The surface this binder covers on the beta-ketoacyl synthase from Pseudidiomarina is a leucine-rich helix face, bordered by loops and by a short stretch carrying a tyrosine and a histidine. The binder is a 64-residue minibinder with three helices. All the structures and binding effects described here are computed predictions for the interface, not measurements.

Target: MLMFSKAAVMAQNDDAYAQDPLQSIPASTRRRLSPYAKLLMRGVLQLLEHHPQAAKIPVVLASQHGDLHRTIKLLHELAADQPLSPTQFSLSVNNAVLGQLSILLGNTAAMTTIAAGERTFAMGWLEASLQLQQAPEVLFIYTDEPPPEPYLEHAALPERSFTFVTLLSREEGCPVRFETHQAATANTSLISAAEHLQRSITQLQATQVELCRDNQRWQWHVGG

Starting binder: MSEELKEKLKEAVEDFKEKKKKSGGKNGEKLFEDLMEEVFRIAEQYPDESNHDVLMQVIVYLMQ

Predicted structure:
């Protein structure tokens, strides 16, 4: 499946910034963002700096866990019969991060979420690619955090908290061919694949990026 | 969300509520840990549901 990427960025919690991308948004908005939402917004705002048209296009968010840390905290409070914060509850109930993004950007285009376990990144990419049949550009976002420490054993991915953002286009940018294969091979690193994608798209260098999870192999042929 | 998944989550919450009532509020942290382990075990069977959405449904059942 052939598409194009005009840009790719990554954000991690330990990134050093000359200017924090979040400084471009109102302080009251920043205060309401969870760490999960901040990670996502840093990635998106970095991309928008050079591609402001991406503020108004369809969004696909791939996330296996969502804002899991906030949700577990609320669940713990409720299970202990403690008063719930009405604000924190509201922010957890209704796909809050895409809602917050939509409001921040004034974006009324389609907002789609994808979860598929260890296949989440690849299935989100596939969904974004299919949406290019109906829109000239789509913003693909992968954002996740590992579950909190007591629950780490329940999910192998992501290996670390990160967001990966790419502006996908039907006709313009770095060519990317995406392929899926059945494979009986060892699992590979998700964050390493995302880093390789980000570098190859940004540097316009021909390469092959591979992800193997759950007995499937996905390949990105970047640059041709 | 499938009715099968909802039923499993509801059963886990009902079991938690019963044990919490029976213990008189003691062992609350252990009972919560047991609930969370069971919920994550269930969630692993339904990879097309985000863990956030699974936990939100658990919250709904706890509020009932």
């Amino acid at each position: 499946m052939l598409m194009f990427s005009k840009a790719a960025v990554m954000a991690q919690n330990d990134d050093a910034y000359a200017q924090d991308p979040l400084q471009s948004i109102p302080a009251s908005t920043r205060r309401r963002l969870s760490p999960y939402a901040k990670l996502l917004m840093r990635g998106v705002l970095q991309l928008l700096e050079h591609h402001p048209q991406a503020a108004k296009i369809p969004v696909v968010l791939a996330s296996q866990h969502g804002d899991l840390h906030r949700t577990i905290k609320l669940l713990h409070e409720l299970a202990a019969d403690q008063p719930l914060s009405p604000t924190q509850f509201s922010l957890s109930v209704n796909n809050a991060v895409l809602g917050q993004l939509s409001i921040l950007l004034g974006n009324t285009a389609a907002m789609t979420t994808i979860a598929a376990g260890e296949r989440t990144f690849a299935m989100g990419w596939l969904e974004a690619s299919l949406q290019l049949q109906q829109a000239p550009e789509v913003l693909f976002i992968y954002t996740d955090e590992p579950p909190p420490e007591p629950y780490l054993e329940h999910a192998a991915l992501p290996e670390r908290s990160f967001t990966f953002v790419t502006l996908l286009s039907r006709e313009e940018g770095c060519p990317v061919r995406f392929e899926t294969h059945q494979a009986a091979t060892a699992n590979t690193s998700l964050i390493s694949a995302a880093e390789h994608l980000q570098r190859s798209i940004t540097q316009l260098q021909a390469t092959q990026v591979e992800l193997c999870r759950d007995n499937q192999r996905w390949q990105w042929h970047v640059g041709g | 969300m499938s009715e099968e998944l909802k039923e499993k989550l509801k059963e886990a919450v009902e079991d938690f509520k019963e044990k919490k009532k029976k213990s008189g509020g003691k062992n609350g942290e252990k009972l919560f840990e047991d609930l969370m382990e069971e919920v994550f075990r269930i969630a692993e069977q339904y990879p097309d549901e985000s863990n956030h959405d699974v936990l939100m449904q658990v919250i709904v059942y706890l509020m009932q």

At the start, the binder's second and third helices lie across target L68, I72, L75 and L78, and its first helix reaches target A79. Each design is made from the best one so far, which I call the template, and is compared with it.

The first design puts F40Y in helix 2, and computed binding goes down sharply. The phenylalanine sits among target L68, I72, Y151 and H154. Tyrosine keeps only H154, touching it and hydrogen bonding to its backbone, while binder M36 loses target I72. The added hydroxyl probably cannot be accommodated without moving the ring out of its nonpolar seat.

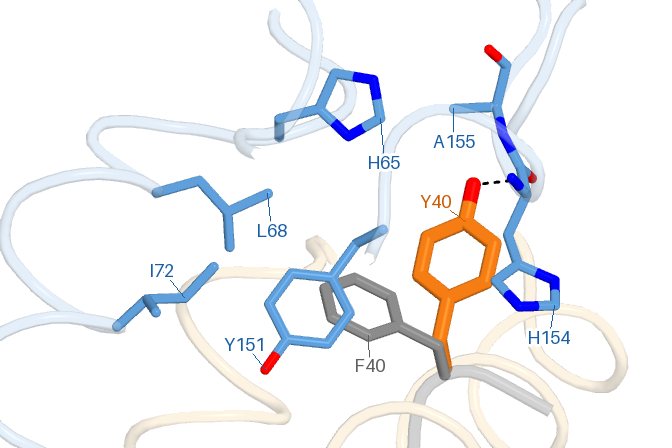
F40Y beside target L68, I72, Y151 and H154, with the old side chain gray, the new one orange and target residues blue. Throughout, dashed lines are the polar contacts of just the one model drawn; the text follows the consensus of the predictions, so the two can differ.

With K20Y, R41K and S50F together, computed binding goes down. Binder F50, in the loop before helix 3, picks up target S63, H65, G66, T113 and A115. However, Y20 gives up the lysine's salt bridge to target D81 and its hydrogen bond to the A79 backbone, and K41 loses a marginal contact. Binder F16, M36 and F40 also lose packing, so the new loop contacts may not repay the losses elsewhere.

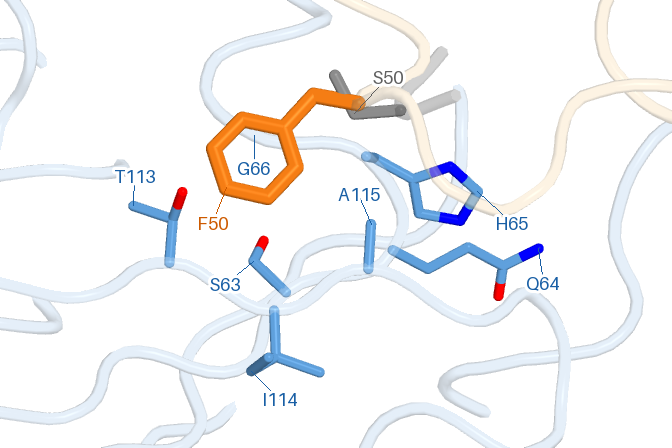
S50F with target S63, H65, G66, T113 and A115.

L55F, in helix 3, sends computed binding up. The leucine touches target L68, T71 and I72, whereas the phenylalanine spans L68 and L75. A broader nonpolar side chain plausibly fits this leucine face better, even though binder F16 and E44 lose their contacts. This design becomes the template.

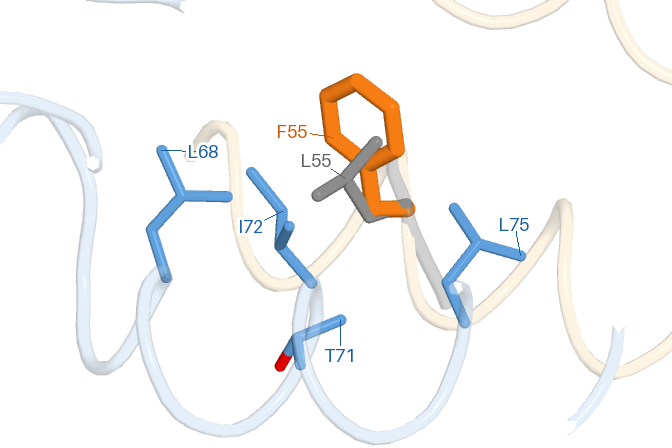
L55F against target L68, T71, I72 and L75.

D48T leaves computed binding about where it was. Both residues only graze target A115 from the binder's loop, so the charge here seems to matter little. The template keeps D48.

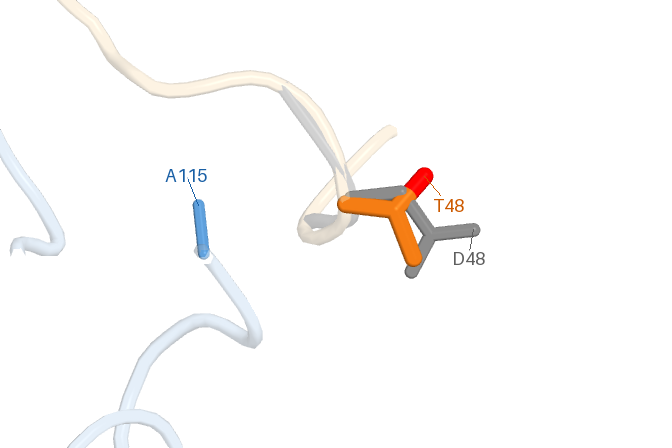
D48T next to target A115.

Pairing E37V with F40T in helix 2 takes computed binding far down. V37 removes a negative charge near target E153, but also the hydrogen bond to H154. T40 touches target L152 in place of the ring's I72, Y151 and H154. Threonine is probably too small for that space, though the two mutations cannot be separated here.

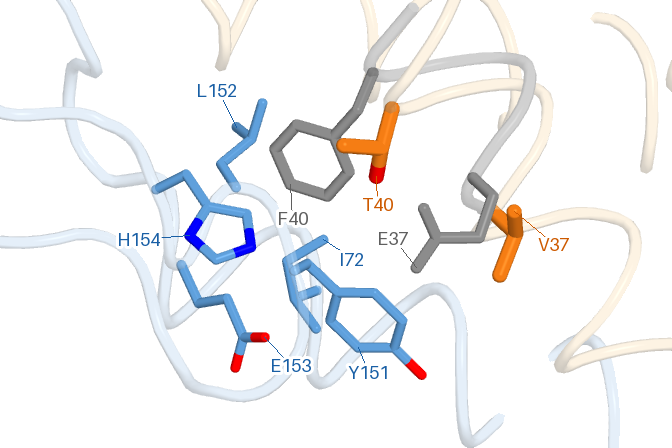
F40T and E37V with target I72, Y151, L152, E153 and H154.

The next design combines F40D, N51Y and F55D, and computed binding falls steeply. There is no reliable predicted placement for this binder, so its new contacts are unknown. In the template, both phenylalanines cover nonpolar target residues and N51 hydrogen bonds to target Q64 and H65. Carboxylates would be costly to bury there, and tyrosine might crowd the target loop.

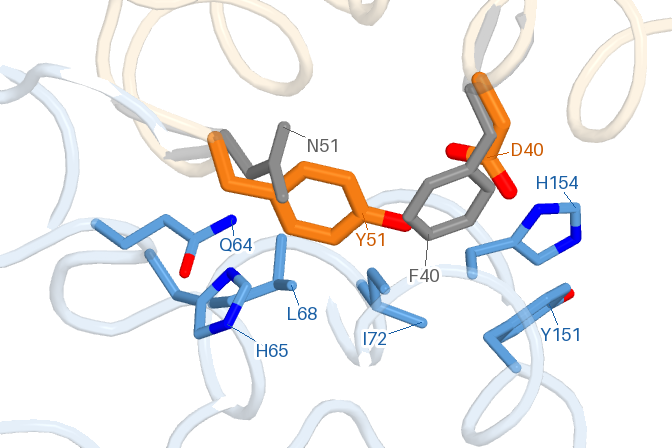
N51Y and F40D laid onto the template's pose, near target Q64, H65, L68, I72, Y151 and H154.

For D48L with F55P, computed binding goes down a long way. L48 reaches target R119, but P55 holds only L68 and lets go of L75. Binder P47 also loses its backbone hydrogen bonds to target A116 and G117. Proline lacks both the ring's reach and a backbone NH, so it may distort helix 3 and the preceding loop.

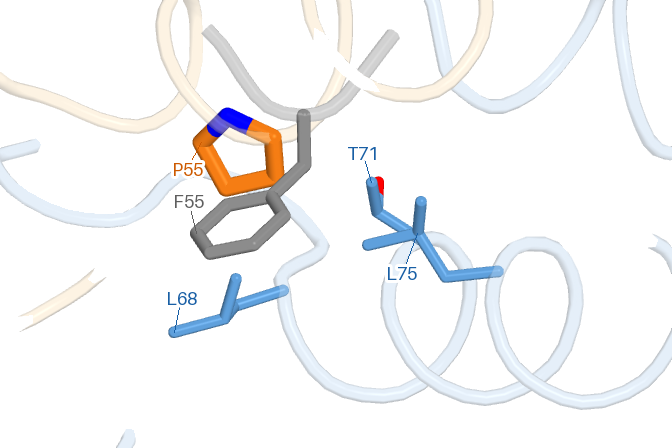
F55P with target L68, T71 and L75.

F32L, in helix 2, makes no real difference to computed binding. Leucine retains target H76 and A79 but misses L75, which binder V58 and L62 now touch, perhaps in compensation. F32 stays in the template.

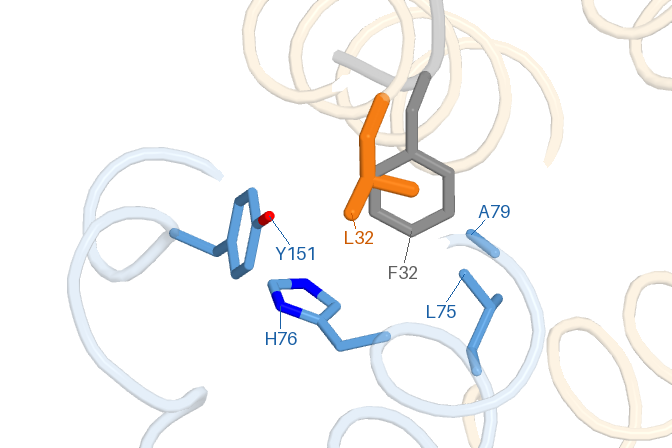
F32L beside target L75, H76, A79 and Y151.

When E33K and N51T come in together, computed binding goes up. At the start of helix 3, T51 keeps the asparagine's hydrogen bonds to target Q64 and H65 and its contact with L68, then adds another bond to the Q64 backbone and packing against H65. Its hydroxyl and methyl seem suited to this boundary between polar loop and nonpolar helix. K33 merely brushes target Y151, where E33 had no stable contact. Binder F16, E29 and F40 gain contacts too. Neither mutation is tested alone, and both join the template.

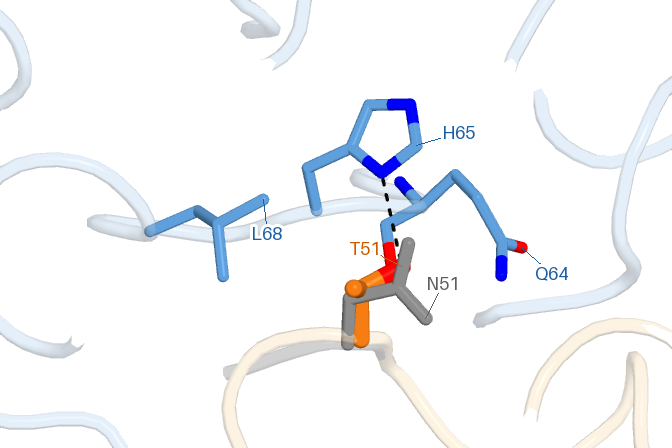
N51T with target Q64, H65 and L68.

E37H, E44V and H52E together raise computed binding. H37 rests against target Y151 and hydrogen bonds to H154, without the glutamate's likely repulsion from target E153. E52 keeps the backbone pairing with target H65, trading the histidine's bonds to T71 and S92 for packing against G66 and D67 and a bond to the D67 backbone. V44, like E44, hardly reaches target H154. Binder F55 also gains target I72. The credit cannot be divided, and all three mutations are carried forward.

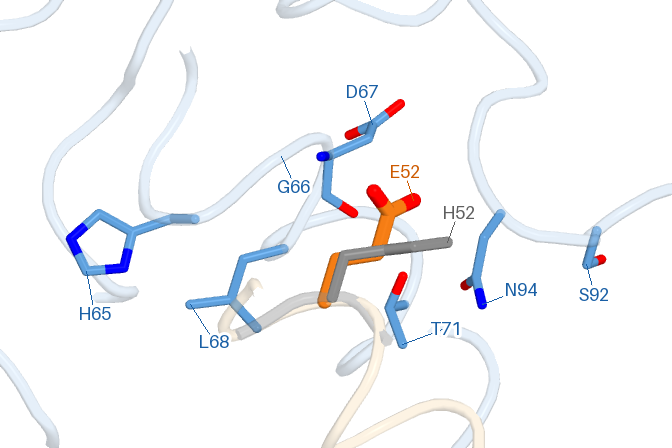
H52E among target H65, G66, D67, T71 and S92.

With E52R plus I59F, computed binding holds roughly steady. R52 preserves the backbone pairing with target H65 and bonds to the backbone of S92 instead of D67. F59 adds target L74 and L84 to the isoleucine's L75, L78 and F89, but binder V58, L62 and M63 each lose packing. Gains and losses may cancel, and the template stands.

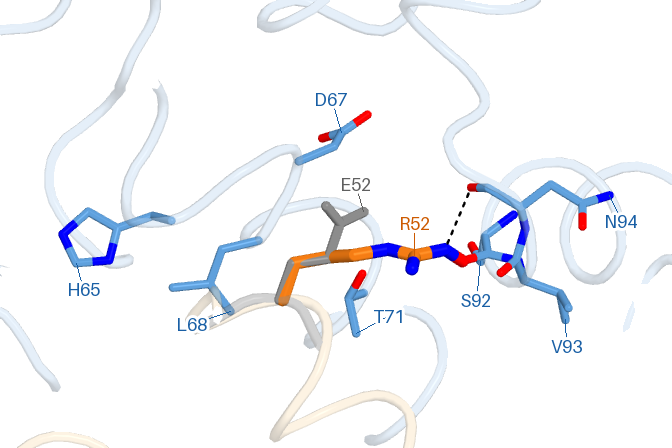
E52R among target H65, D67, T71, S92 and N94.

D48Y has little effect on computed binding. Tyrosine settles against target A116, which the aspartate only skims, and binder E49 gains a backbone hydrogen bond to target Q64. These extra contacts bring no evident benefit, and the mutation is not kept.

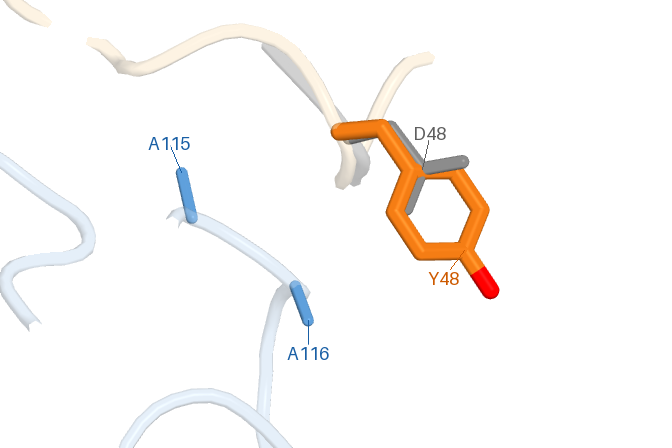
D48Y next to target A115 and A116.

A design with E29D, D53E and F55Y brings computed binding down. The shorter D29 loses the hydrogen bond to target H76, and the longer E53 loses the bond and packing with target N94. Y55 still covers target L68, I72 and L75, but binder F40 comes off L68 and I72. Either the mismatched acid lengths or the added hydroxyl could be responsible.

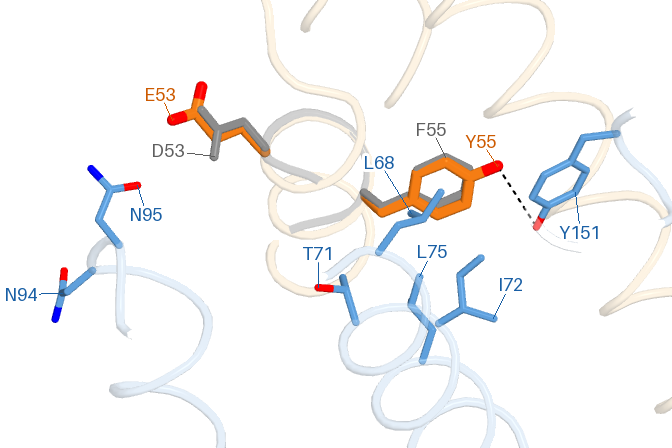
F55Y and D53E with target L68, I72, L75 and N94.

On its own, I59F leaves computed binding essentially unchanged. The ring again extends to target L74 and L84, while binder L62 loses target L75. Isoleucine apparently covers this patch well enough, and it remains in the template.

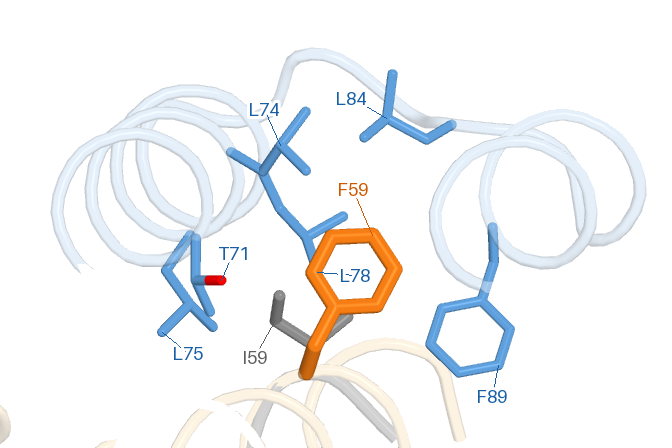
I59F against target L74, L75, L78, L84 and F89.

Next come E29S, M36Y and M56Q, and computed binding goes down. S29 no longer holds target H76, Y36 keeps target L75 and Y151 but loses I72, and Q56 touches target V93 instead of T71 and F89. The binder's first helix also loses its hold on target A79. Flexible, nonpolar methionines may fit this face better, although the lost hydrogen bonds could matter as much.

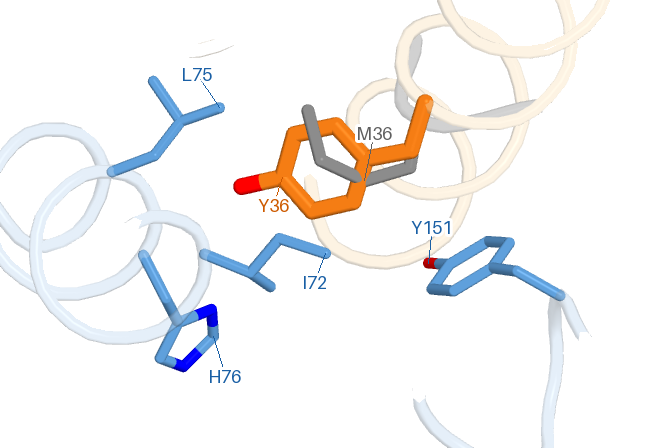
M36Y with target I72, L75, H76 and Y151.

Combining F40I, V58I and M63E lowers computed binding. I40 keeps target Y151 and H154 and adds P150, but leaves L68, I72 and P147, while binder M36 loses target L75 and Y151. I58 and E63 keep their predecessors' partners, though E63 now puts a charge against target L78 and F89. Both that charge and the missing ring are plausible causes.

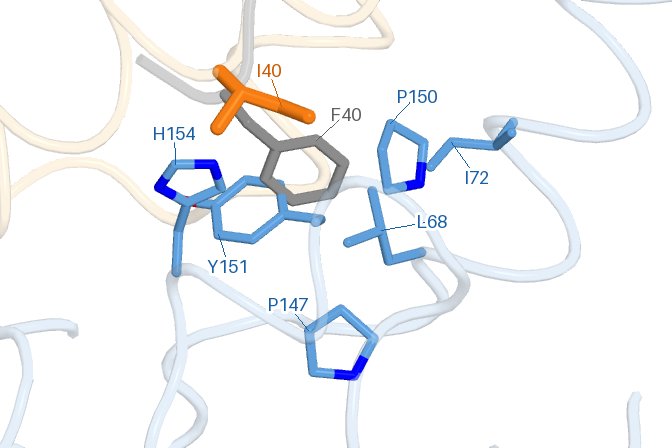
F40I among target L68, I72, P147, P150, Y151 and H154.

With K20W and P47F, computed binding goes down. W20 has no lasting contact to replace the lysine's hydrogen bond to the target A79 backbone. F47 lies against target A116 and G117 but keeps only the G117 backbone bond, and binder F16 and E29 lose their contacts. Proline may help shape the loop for backbone pairing, but the lysine's loss could also explain the drop.

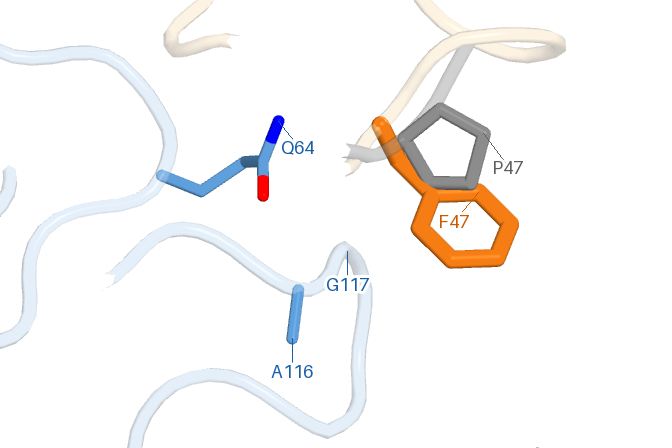
P47F beside target Q64, A116 and G117.

The best design overall is the template carrying E33K, E37H, E44V, N51T, H52E and L55F. Its computed binding is far above that of the starting binder, and its interface is predicted with confidence.

Final binder: MSEELKEKLKEAVEDFKEKKKKSGGKNGEKLFKDLMHEVFRIAVQYPDESTEDVFMQVIVYLMQ

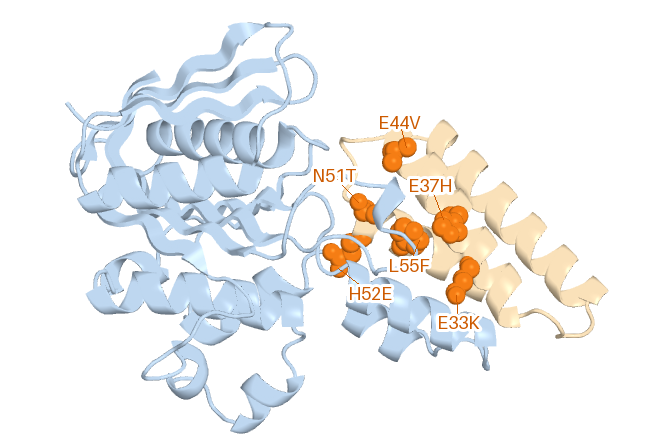
The whole final complex, with the target pale blue, the binder pale orange and side chains that differ from the start as orange spheres.

Against this target, the predictions favor a nonpolar core built on binder F40 and F55, covering target L68, I72, L75 and Y151. These positions have the clearest single-mutation evidence: phenylalanine beats tyrosine at 40 and leucine at 55. Binder M36, M56, V58, I59, L62 and M63 complete that surface, with leucine tolerated at 32 and phenylalanine at 59.

Around the core, they favor hydrogen bonds to the target's backbone, from binder P47 to A116 and G117, from T51 to Q64, and from position 52 to H65. Binder T51 and H37, which avoids placing an acid near target E153, both belong to improved combinations. Binder K20, E29 and D53 supply polar contacts worth keeping, though that evidence also comes from combined mutations. Position 52 appears to accept either charge, and 48 accepts aspartate, threonine or tyrosine.

The predictions argue against small, polar or charged replacements for the two core phenylalanines, proline at binder position 55, and aromatics at 20. Adding bulk at the rim simply to touch more of the target brings no computed gain in these designs.